# Reading an antibody interface with ribosomal protein bS18

An arginine projects from a helix of the target, the bacterial small ribosomal subunit protein bS18, and meets both chains of an antibody Fv.

Target sequence: MAYRRRKKKIKKCRLCEMKLDYVDYKDTRLLSEFLTDKGKIIPKRLTGNCSKHQRMVKVAIKRARQMGLLPYLKI

Starting design: VH: EVQLVQSGAEVKKPGSSVKVSCKASGYTFTNYYVHWVRQAPGQGLEWIGEINSLAGSTKYNQKFKDRATLTVDKSTSTAYMELSSLRSEDTAVYYCARSALINGLSKKDVWGQGTLVTVSS VL: DIQMTQSPSSVSASVGDRVTITCKASQSIGDRLAWYQQKPGKSPKLLIYKAYILASGVPSRFSDSGSGTDFTLTISSLQPEDFATYFCQQSDYTSDTFGGGTKVEIK

The predicted pose of the binder on its target:
């Protein structure tokens, strides 16, 4: 176990704090914060999202890509 | 070379509207937001809003949401900002700036040269 | 909206001085902070983004330190070209907000 991993702070689900009942696939400003520099979806353990919101974000990102609102891969 | 080139200075009367253009070159326009930021004489920077150049979706500073309209023309790689019901306090230099759609919101790395809009009777 | 309180409003300094400028966010913004430099009559120039990353071509004398609400820009040894106005900017999910600016002037 790496010494530096023990310093990782517990993140709270920001989307729960915002009381979001759904994640709008058209809100690319919000969605882009859950993508890596290469355009991959950031895993739940790194976002701090609860399971419910992580699934919503994943679905919304995939839909935004399909609708041409976000690219699939790195720019 | 990556550039944002804005339309020229405007002099407007109170109550009118202004539309400022921002033409992008040297990069894939649809991979970036275009932000609009203004600066009144001797004052700080004030964010007006942003537009997703791919989707056309917008977010606005609440202060401007009823008067500002952001649009893009993807065929000419040009962003526009229209501000209506102009007042003397809208006199400012208006800048456009880009940030990447993916993980780039804090990184406005390229700015237009600014457009002075003067509102006077 | 998130307010950004930047201080001081101005600093008089000499070449070679260490200059510090602070920004305080009204709530935690994580690492969603940038610093810009602006010279009279010019557009802002990006210095630092994502709180800690130096923009391309920016000298290493510029650095940021801080946490989710309190951020400090440091110029370790002021150069003649560093006399300018500096702005912080938060980029939380809903909006961008700039600090009020800090003018760094020659003493």
């Amino acid at each position: 176990m790496a010494y530096r991993r023990r310093k990782k702070k517990i993140k709270k689900c920001r989307l729960c704090e915002m009381k979001l009942d759904y994640v709008d696939y058209k809100d690319t400003r919000l969605l882009s914060e859950f993508l890596t520099d290469k355009g991959k979806i950031i895993p739940k353990r790194l976002t701090g999202n609860c399971s419910k919101h992580q699934r919503m974000v994943k679905v919304a990102i995939k839909r935004a890509r399909q609708m041409g609102l976000l690219p699939y891969l790195k720019i | 070379e990556v550039q944002l080139v804005q339309s020229g200075a405007e002099v407007k009367k109170p109550g009118s509207s202004v539309k400022v253009s921002c033409k992008a070159s040297g990069y894939t326009f649809t991979n970036y937001y275009v932000h609009w930021v203004r600066q009144a004489p001797g004052q700080g920077l004030e964010w007006i809003g942003e537009i997703n150049s791919l989707a056309g979706s917008t977010k606005y500073n609440q202060k401007f949401k009823d008067r500002a309209t952001l649009t893009v023309d993807k065929s000419t790689s040009t962003a526009y900002m229209e501000l209506s019901s102009l007042r003397s306090e809208d006199t400012a230099v208006y800048y456009c700036a880009r940030s990447a759609l993916i993980n780039g919101l804090s990184k406005k790395d390229v700015w237009g040269q600014g457009t002075l809009v003067t509102v006077s009777s | 909206d998130i307010q950004m309180t930047q201080s001081p409003s101005s600093v008089s300094a000499s070449v070679g001085d260490r200059v510090t400028i602070t920004c305080k966010a009204s709530q935690s913004i994580g690492d969603r902070l940038a610093w810009y430099q602006q010279k009279p009559g010019k557009s802002p120039k990006l210095l630092i983004y994502k709180a800690y990353i130096l923009a391309s071509g920016v000298p290493s004398r510029f650095s940021d330190s801080g946490s989710g609400t309190d951020f400090t820009l440091t110029i370790s040894s002021l150069q003649p070209e560093d006399f300018a106005t500096y702005f912080c900017q938060q980029s939380d999910y809903t909006s961008d907000t700039f600090g009020g600016g800090t003018k760094v002037e020659i003493k």

Numbering runs sequentially along each chain. Antibody residues carry a VH or VL label, and all others belong to the target. The arginine, Arg29, begins with salt bridges to VH Glu50 and VL Asp96. Nearby, CDR-H2 covers the target loop around Leu69, CDR-H3 reaches Leu35 and Pro71, and CDR-L3 lies against Arg14 and Met18.

Nothing here is measured in a lab: the structures are predicted, and a computed interface score decides each outcome. Each mutant is made from, and compared with, the working design, meaning the best one so far.

## VH Y33F

This mutant is far superior to the start by the score. In CDR-H1, VH Tyr33 hydrogen-bonds to Thr28 and to the backbone of Thr28 and Arg29. Phenylalanine gives up those bonds but still rests against Arg29.

Elsewhere, VL Tyr93 gains contact with Phe34, and a backbone hydrogen bond from VH Leu105 to Glu33 appears as one from VH Leu101 to Ser32 disappears. Removing the hydroxyl may let the interface settle differently. The mutation is carried forward.

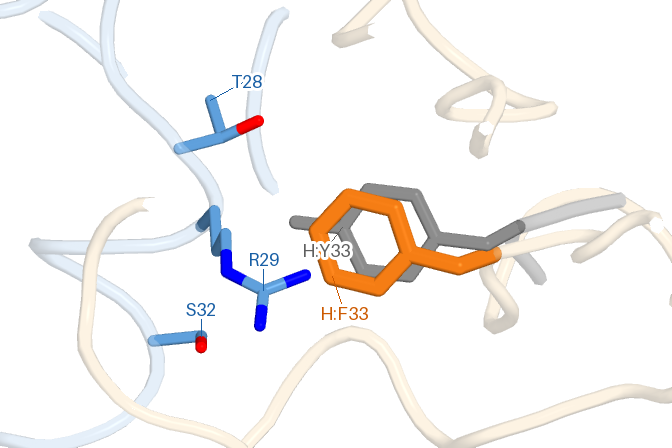
VH Y33F, with the old side chain gray, the new one orange, and target Thr28, Arg29 and Ser32 blue. Here and below, any dashes link polar atoms that lie close in one sampled model; some don't hold up in repeat predictions, and the text doesn't count them.

## VH S57I

By the score, isoleucine is superior. VH Ser57 in CDR-H2 only grazes Lys26 and Thr28, whereas the larger side chain packs against Lys26 and Leu69. A leucine and the hydrocarbon stem of a lysine plausibly suit a nonpolar partner. VH Ile57 joins the working design.

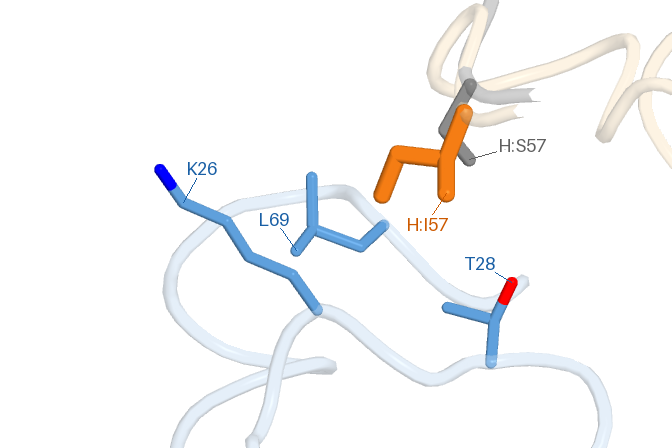
VH S57I beside target Lys26, Thr28 and Leu69.

## VH N31L

The score is essentially unchanged. Leucine turns this CDR-H1 position's faint contact with Pro71 into real packing, yet an added contact need not improve a design. VH Asn31 stays.

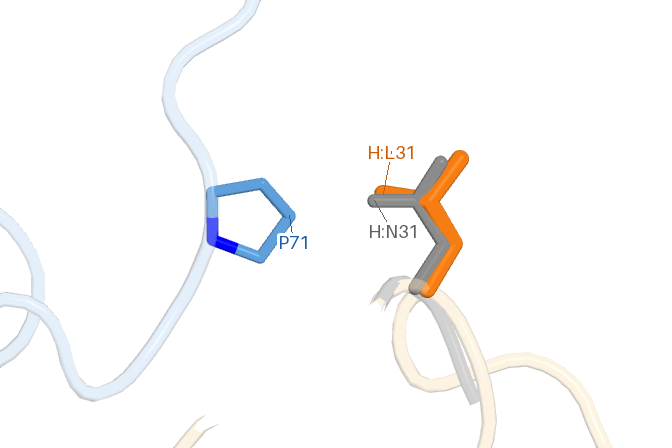
VH N31L next to target Pro71.

## VH L105F and VL T94N

The pair is far inferior by the score and is set aside. VH Leu105 in CDR-H3 lies against Arg29 and Glu33, and its backbone hydrogen-bonds to Glu33. Phenylalanine holds no stable contact there, while VL position 94 remains marginal.

The backbone bond between VH Asn103 and Ser32 also goes, as does the salt bridge from VL Asp92 to Arg14. The ring may fit poorly in leucine's space, although this mutant alone cannot assign blame.

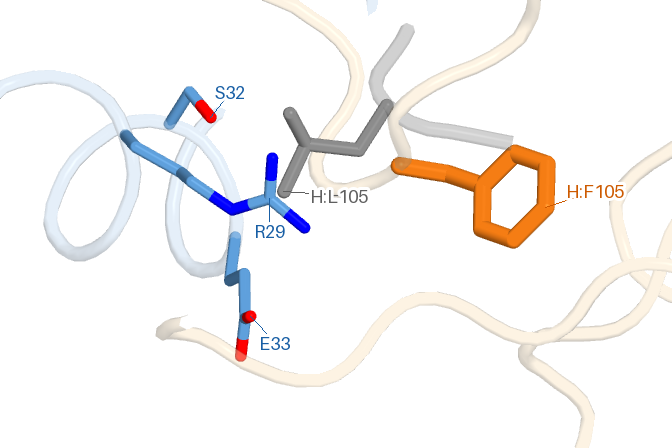
VH L105F with target Arg29, Ser32 and Glu33.

## VH I57E

Glutamate proves inferior by the score. It keeps the packing against Lys26 but loses Leu69, and no salt bridge to the lysine appears. Together with the serine comparison, this suggests that nonpolar contact with Leu69 is what counts here. The working design keeps isoleucine.

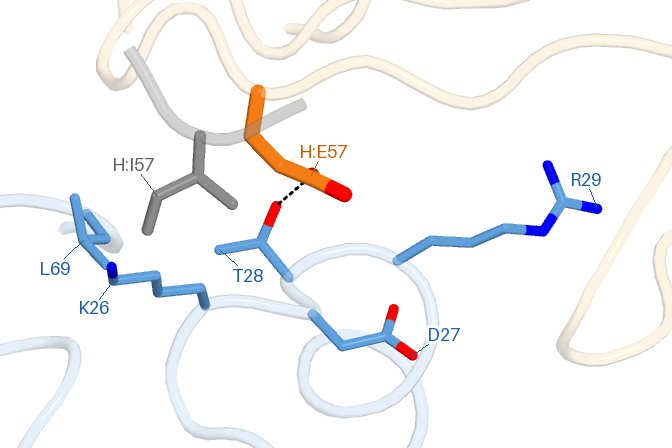
VH I57E among target Lys26, Asp27, Thr28, Arg29 and Leu69.

## VL T94N

On its own, this mutation scores about level with the working design and is not adopted. Threonine and asparagine both just brush Met18 and Arg29 from CDR-L3. That points to VH L105F as the likely cause of the earlier pair's large drop.

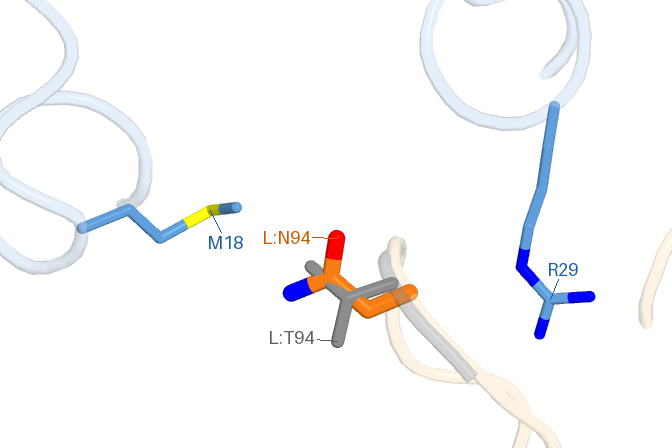
VL T94N near target Met18 and Arg29.

## VH E50K and VL S91G

The score marks this mutant as far inferior, and it is dropped. Beforehand, VH Glu50 packs against Arg29 and pairs with its charge, while VL Ser91 scarcely reaches it. The mutant cannot be placed reliably on the target, so its contacts are unknown. Repulsion between lysine and Arg29 is a reasonable guess, but glycine could also loosen CDR-L3.

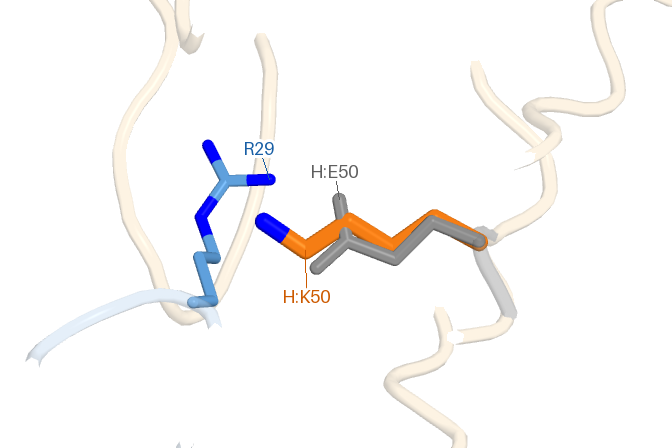
VH E50K, laid onto the earlier design's pose, with target Arg29.

## VH F33D and VL S91E

These mutations give a far inferior design by the score, and neither is kept. They remove the VH Phe33 ring from Arg29 and replace the lightly touching VL Ser91 with an acid. No trustworthy arrangement of the complex emerges. Lost packing or crowding of negative charges near the existing acids could be responsible, and the two mutations cannot be separated.

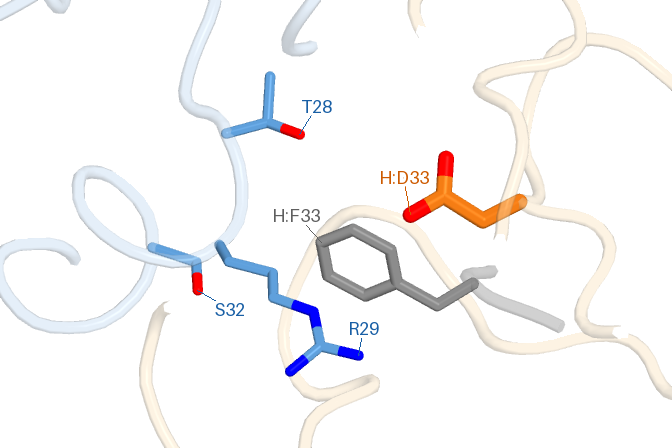
VH F33D with target Thr28, Arg29 and Ser32.

## VH I102R and VL Y93F

Together these are superior by the score, and both enter the working design. VH Ile102 contacts Leu35, Asp37, Pro71 and Leu73. Arginine retains Leu35 and Asp37, extends to Lys38, Gly39, Lys74 and Ile75, and hydrogen-bonds to the backbone of Lys38 and Leu73. Its length appears to suit the span between these target loops.

VL Phe93 preserves the tyrosine's packing against Arg14, Leu15, Met18, Leu30, Glu33 and Phe34, along with its backbone bond to Arg29. VH Phe33 also picks up Ser32. The visible change is mostly at VH position 102, but neither mutation can take sole credit.

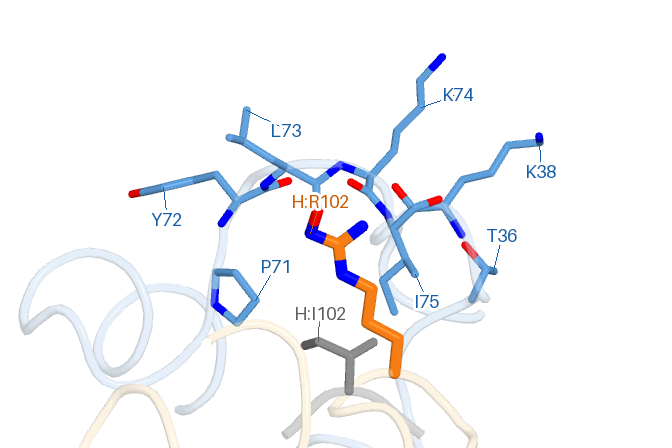
VH I102R with target Thr36, Lys38 and Pro71 through Ile75.

## VH R102F

Phenylalanine roughly ties with arginine by the score. It loses the hydrogen bonds to the target backbone and the Ile75 contact, but packs against Pro71 and Leu73 while covering much the same surface. Packing may make up for the missing bonds. VH Arg102 remains.

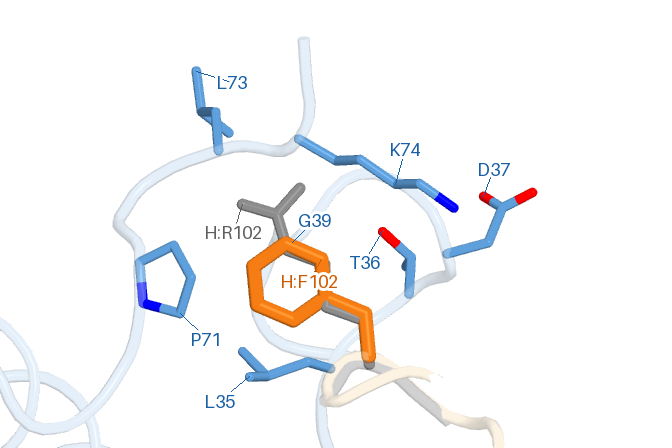
VH R102F amid target residues including Leu35, Asp37, Pro71 and Leu73.

## VH R102H and VL Y52H

Little changes in the score, so the working design stands. VH His102 touches Leu35, Asp37, Gly39 and Pro71 and hydrogen-bonds to the Pro71 backbone, while VH Asn103 gains Thr36. VL position 52, in CDR-L2, has no persistent target contact with either side chain. Arginine's charge and full reach therefore seem optional at VH position 102.

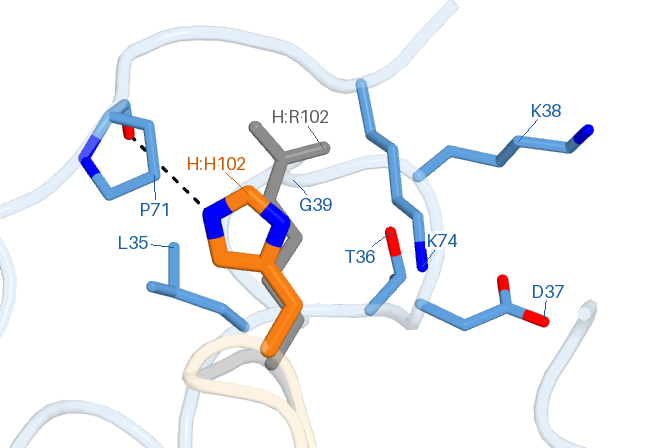
VH R102H with target residues including Leu35, Asp37, Gly39 and Pro71.

## VH L101K and VL S91Y

This combination is far inferior by the score and goes no further. VH Leu101 packs against Pro71, whereas lysine offers only a backbone hydrogen bond to Lys74. VL Tyr91, though much larger than serine, merely skims Arg29 and Glu33.

VL Arg32 trades its closeness to the like-charged Arg14 for a salt bridge with Glu33. However, VH Arg102 loses Leu35 and VH Leu105 loses its bond to Glu33. Either mutation might unseat CDR-H3 enough to outweigh the new charge pair.

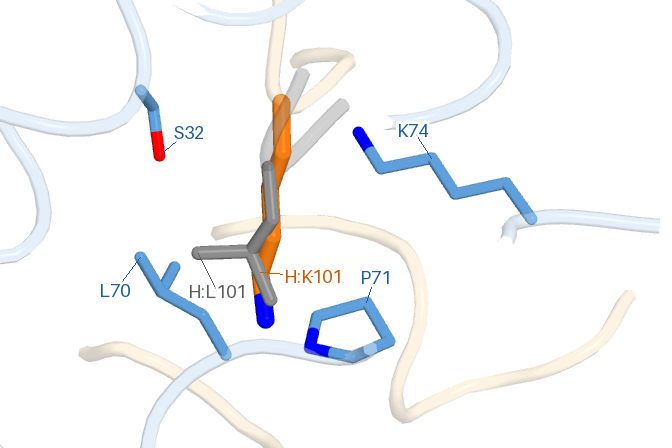
VH L101K near target Ser32, Leu70, Pro71 and Lys74.

## VH E50Y

By the score, tyrosine is far inferior. It still lies against Arg29 but cannot form glutamate's salt bridge. Arg29 also loses its packing with VH Lys59 and its hydrogen bond to the VL Phe93 backbone. This single mutation suggests that the acid holds the arginine in place for its other partners. VH Glu50 is retained.

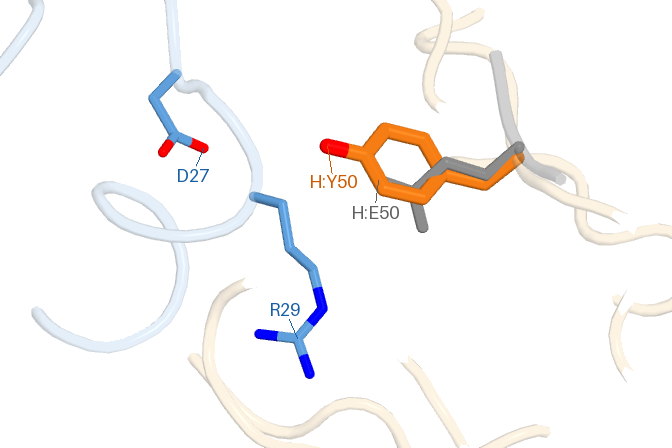
VH E50Y beside target Asp27 and Arg29.

## VH N103S

The mutant scores on a par with the working design. Serine keeps this CDR-H3 position's backbone-to-backbone bond with Ser32 and adds hydrogen bonds to the backbone of Glu33 and Leu35. These may only repay the cost of displacing water. The mutation is left out.

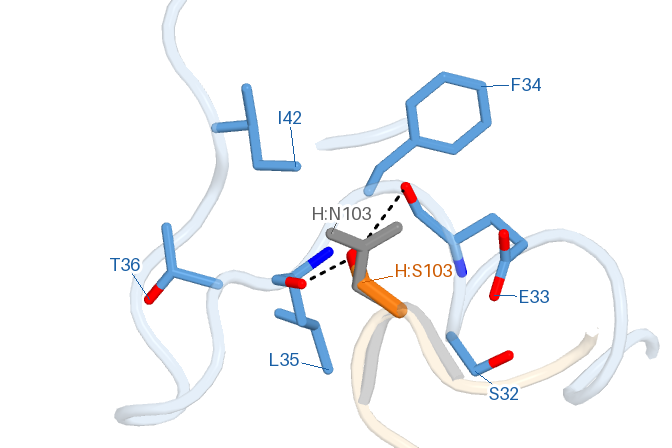
VH N103S with target Ser32 through Thr36 and Ile42.

## VL T94L

Leucine makes no appreciable difference to the score and is not carried forward. Like threonine and asparagine, it has only glancing contact with Met18 and Arg29, so extra nonpolar bulk seems to find little to cover.

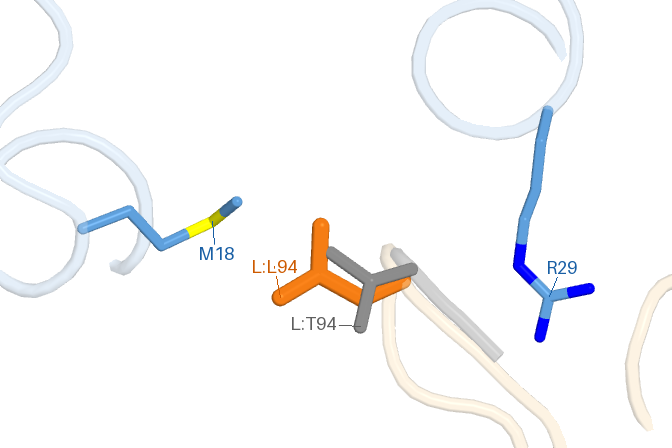
VL T94L alongside target Met18 and Arg29.

## VL D92L and VL S95G

The result is comparable by the score, and neither mutation is adopted. VL Leu92 replaces the aspartate's salt bridge to Arg14 with packing and keeps the backbone bond to Arg29. VL Gly95 loses the serine's backbone bond to Arg29.

Elsewhere, VH Arg102 exchanges Leu35 for Pro71, VH Asn103 gains a backbone bond with Leu35, and VL Arg32 meets Glu33. VH Gly104 loses its bond to Glu33, and VH Leu105 leaves Arg29. These gains and losses may cancel.

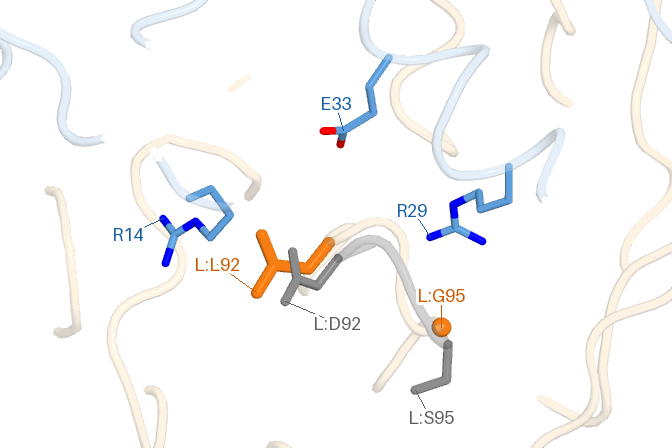
VL D92L and VL S95G with target Arg14, Arg29 and Glu33.

## The resulting design

The best design overall carries VH Y33F, VH S57I, VH I102R and VL Y93F. It is far superior to the start by the score, and its interface is predicted with confidence.

Final design: VH: EVQLVQSGAEVKKPGSSVKVSCKASGYTFTNYFVHWVRQAPGQGLEWIGEINSLAGITKYNQKFKDRATLTVDKSTSTAYMELSSLRSEDTAVYYCARSALRNGLSKKDVWGQGTLVTVSS VL: DIQMTQSPSSVSASVGDRVTITCKASQSIGDRLAWYQQKPGKSPKLLIYKAYILASGVPSRFSDSGSGTDFTLTISSLQPEDFATYFCQQSDFTSDTFGGGTKVEIK

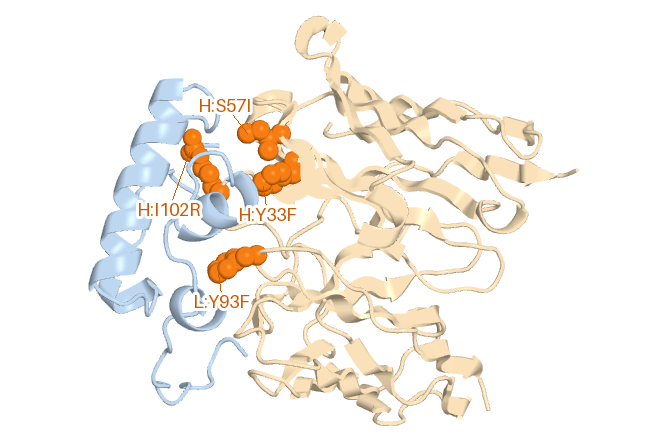
The whole final complex, with the target pale blue, the binder pale orange and side chains that differ from the start as orange spheres.

## What this target wants from a binder

The predictions favor enclosing Arg29 with both charge and packing: glutamate at VH 50, phenylalanine rather than tyrosine at VH 33, and probably leucine at VH 105. VL Asp96 and the CDR-L3 backbone complete the modelled enclosure.

Around that center, they favor a nonpolar side chain at VH 57 to reach Leu69. The best design also sets VH Leu101 against Pro71 and the VL Phe93 ring against the target's helices. VH 102 accepts arginine, phenylalanine or histidine, all sizable residues that span the target loops. The substitutions tried at VH 31, VH 103 and VL 94 matter little.

The predictions argue against removing the acid at VH 50, adding one at VH 57, or, less directly, placing phenylalanine at VH 105. Aspartate at VH 33, lysine at VH 101 and replacements for VL Ser91 also warrant caution, although each appears only alongside another mutation.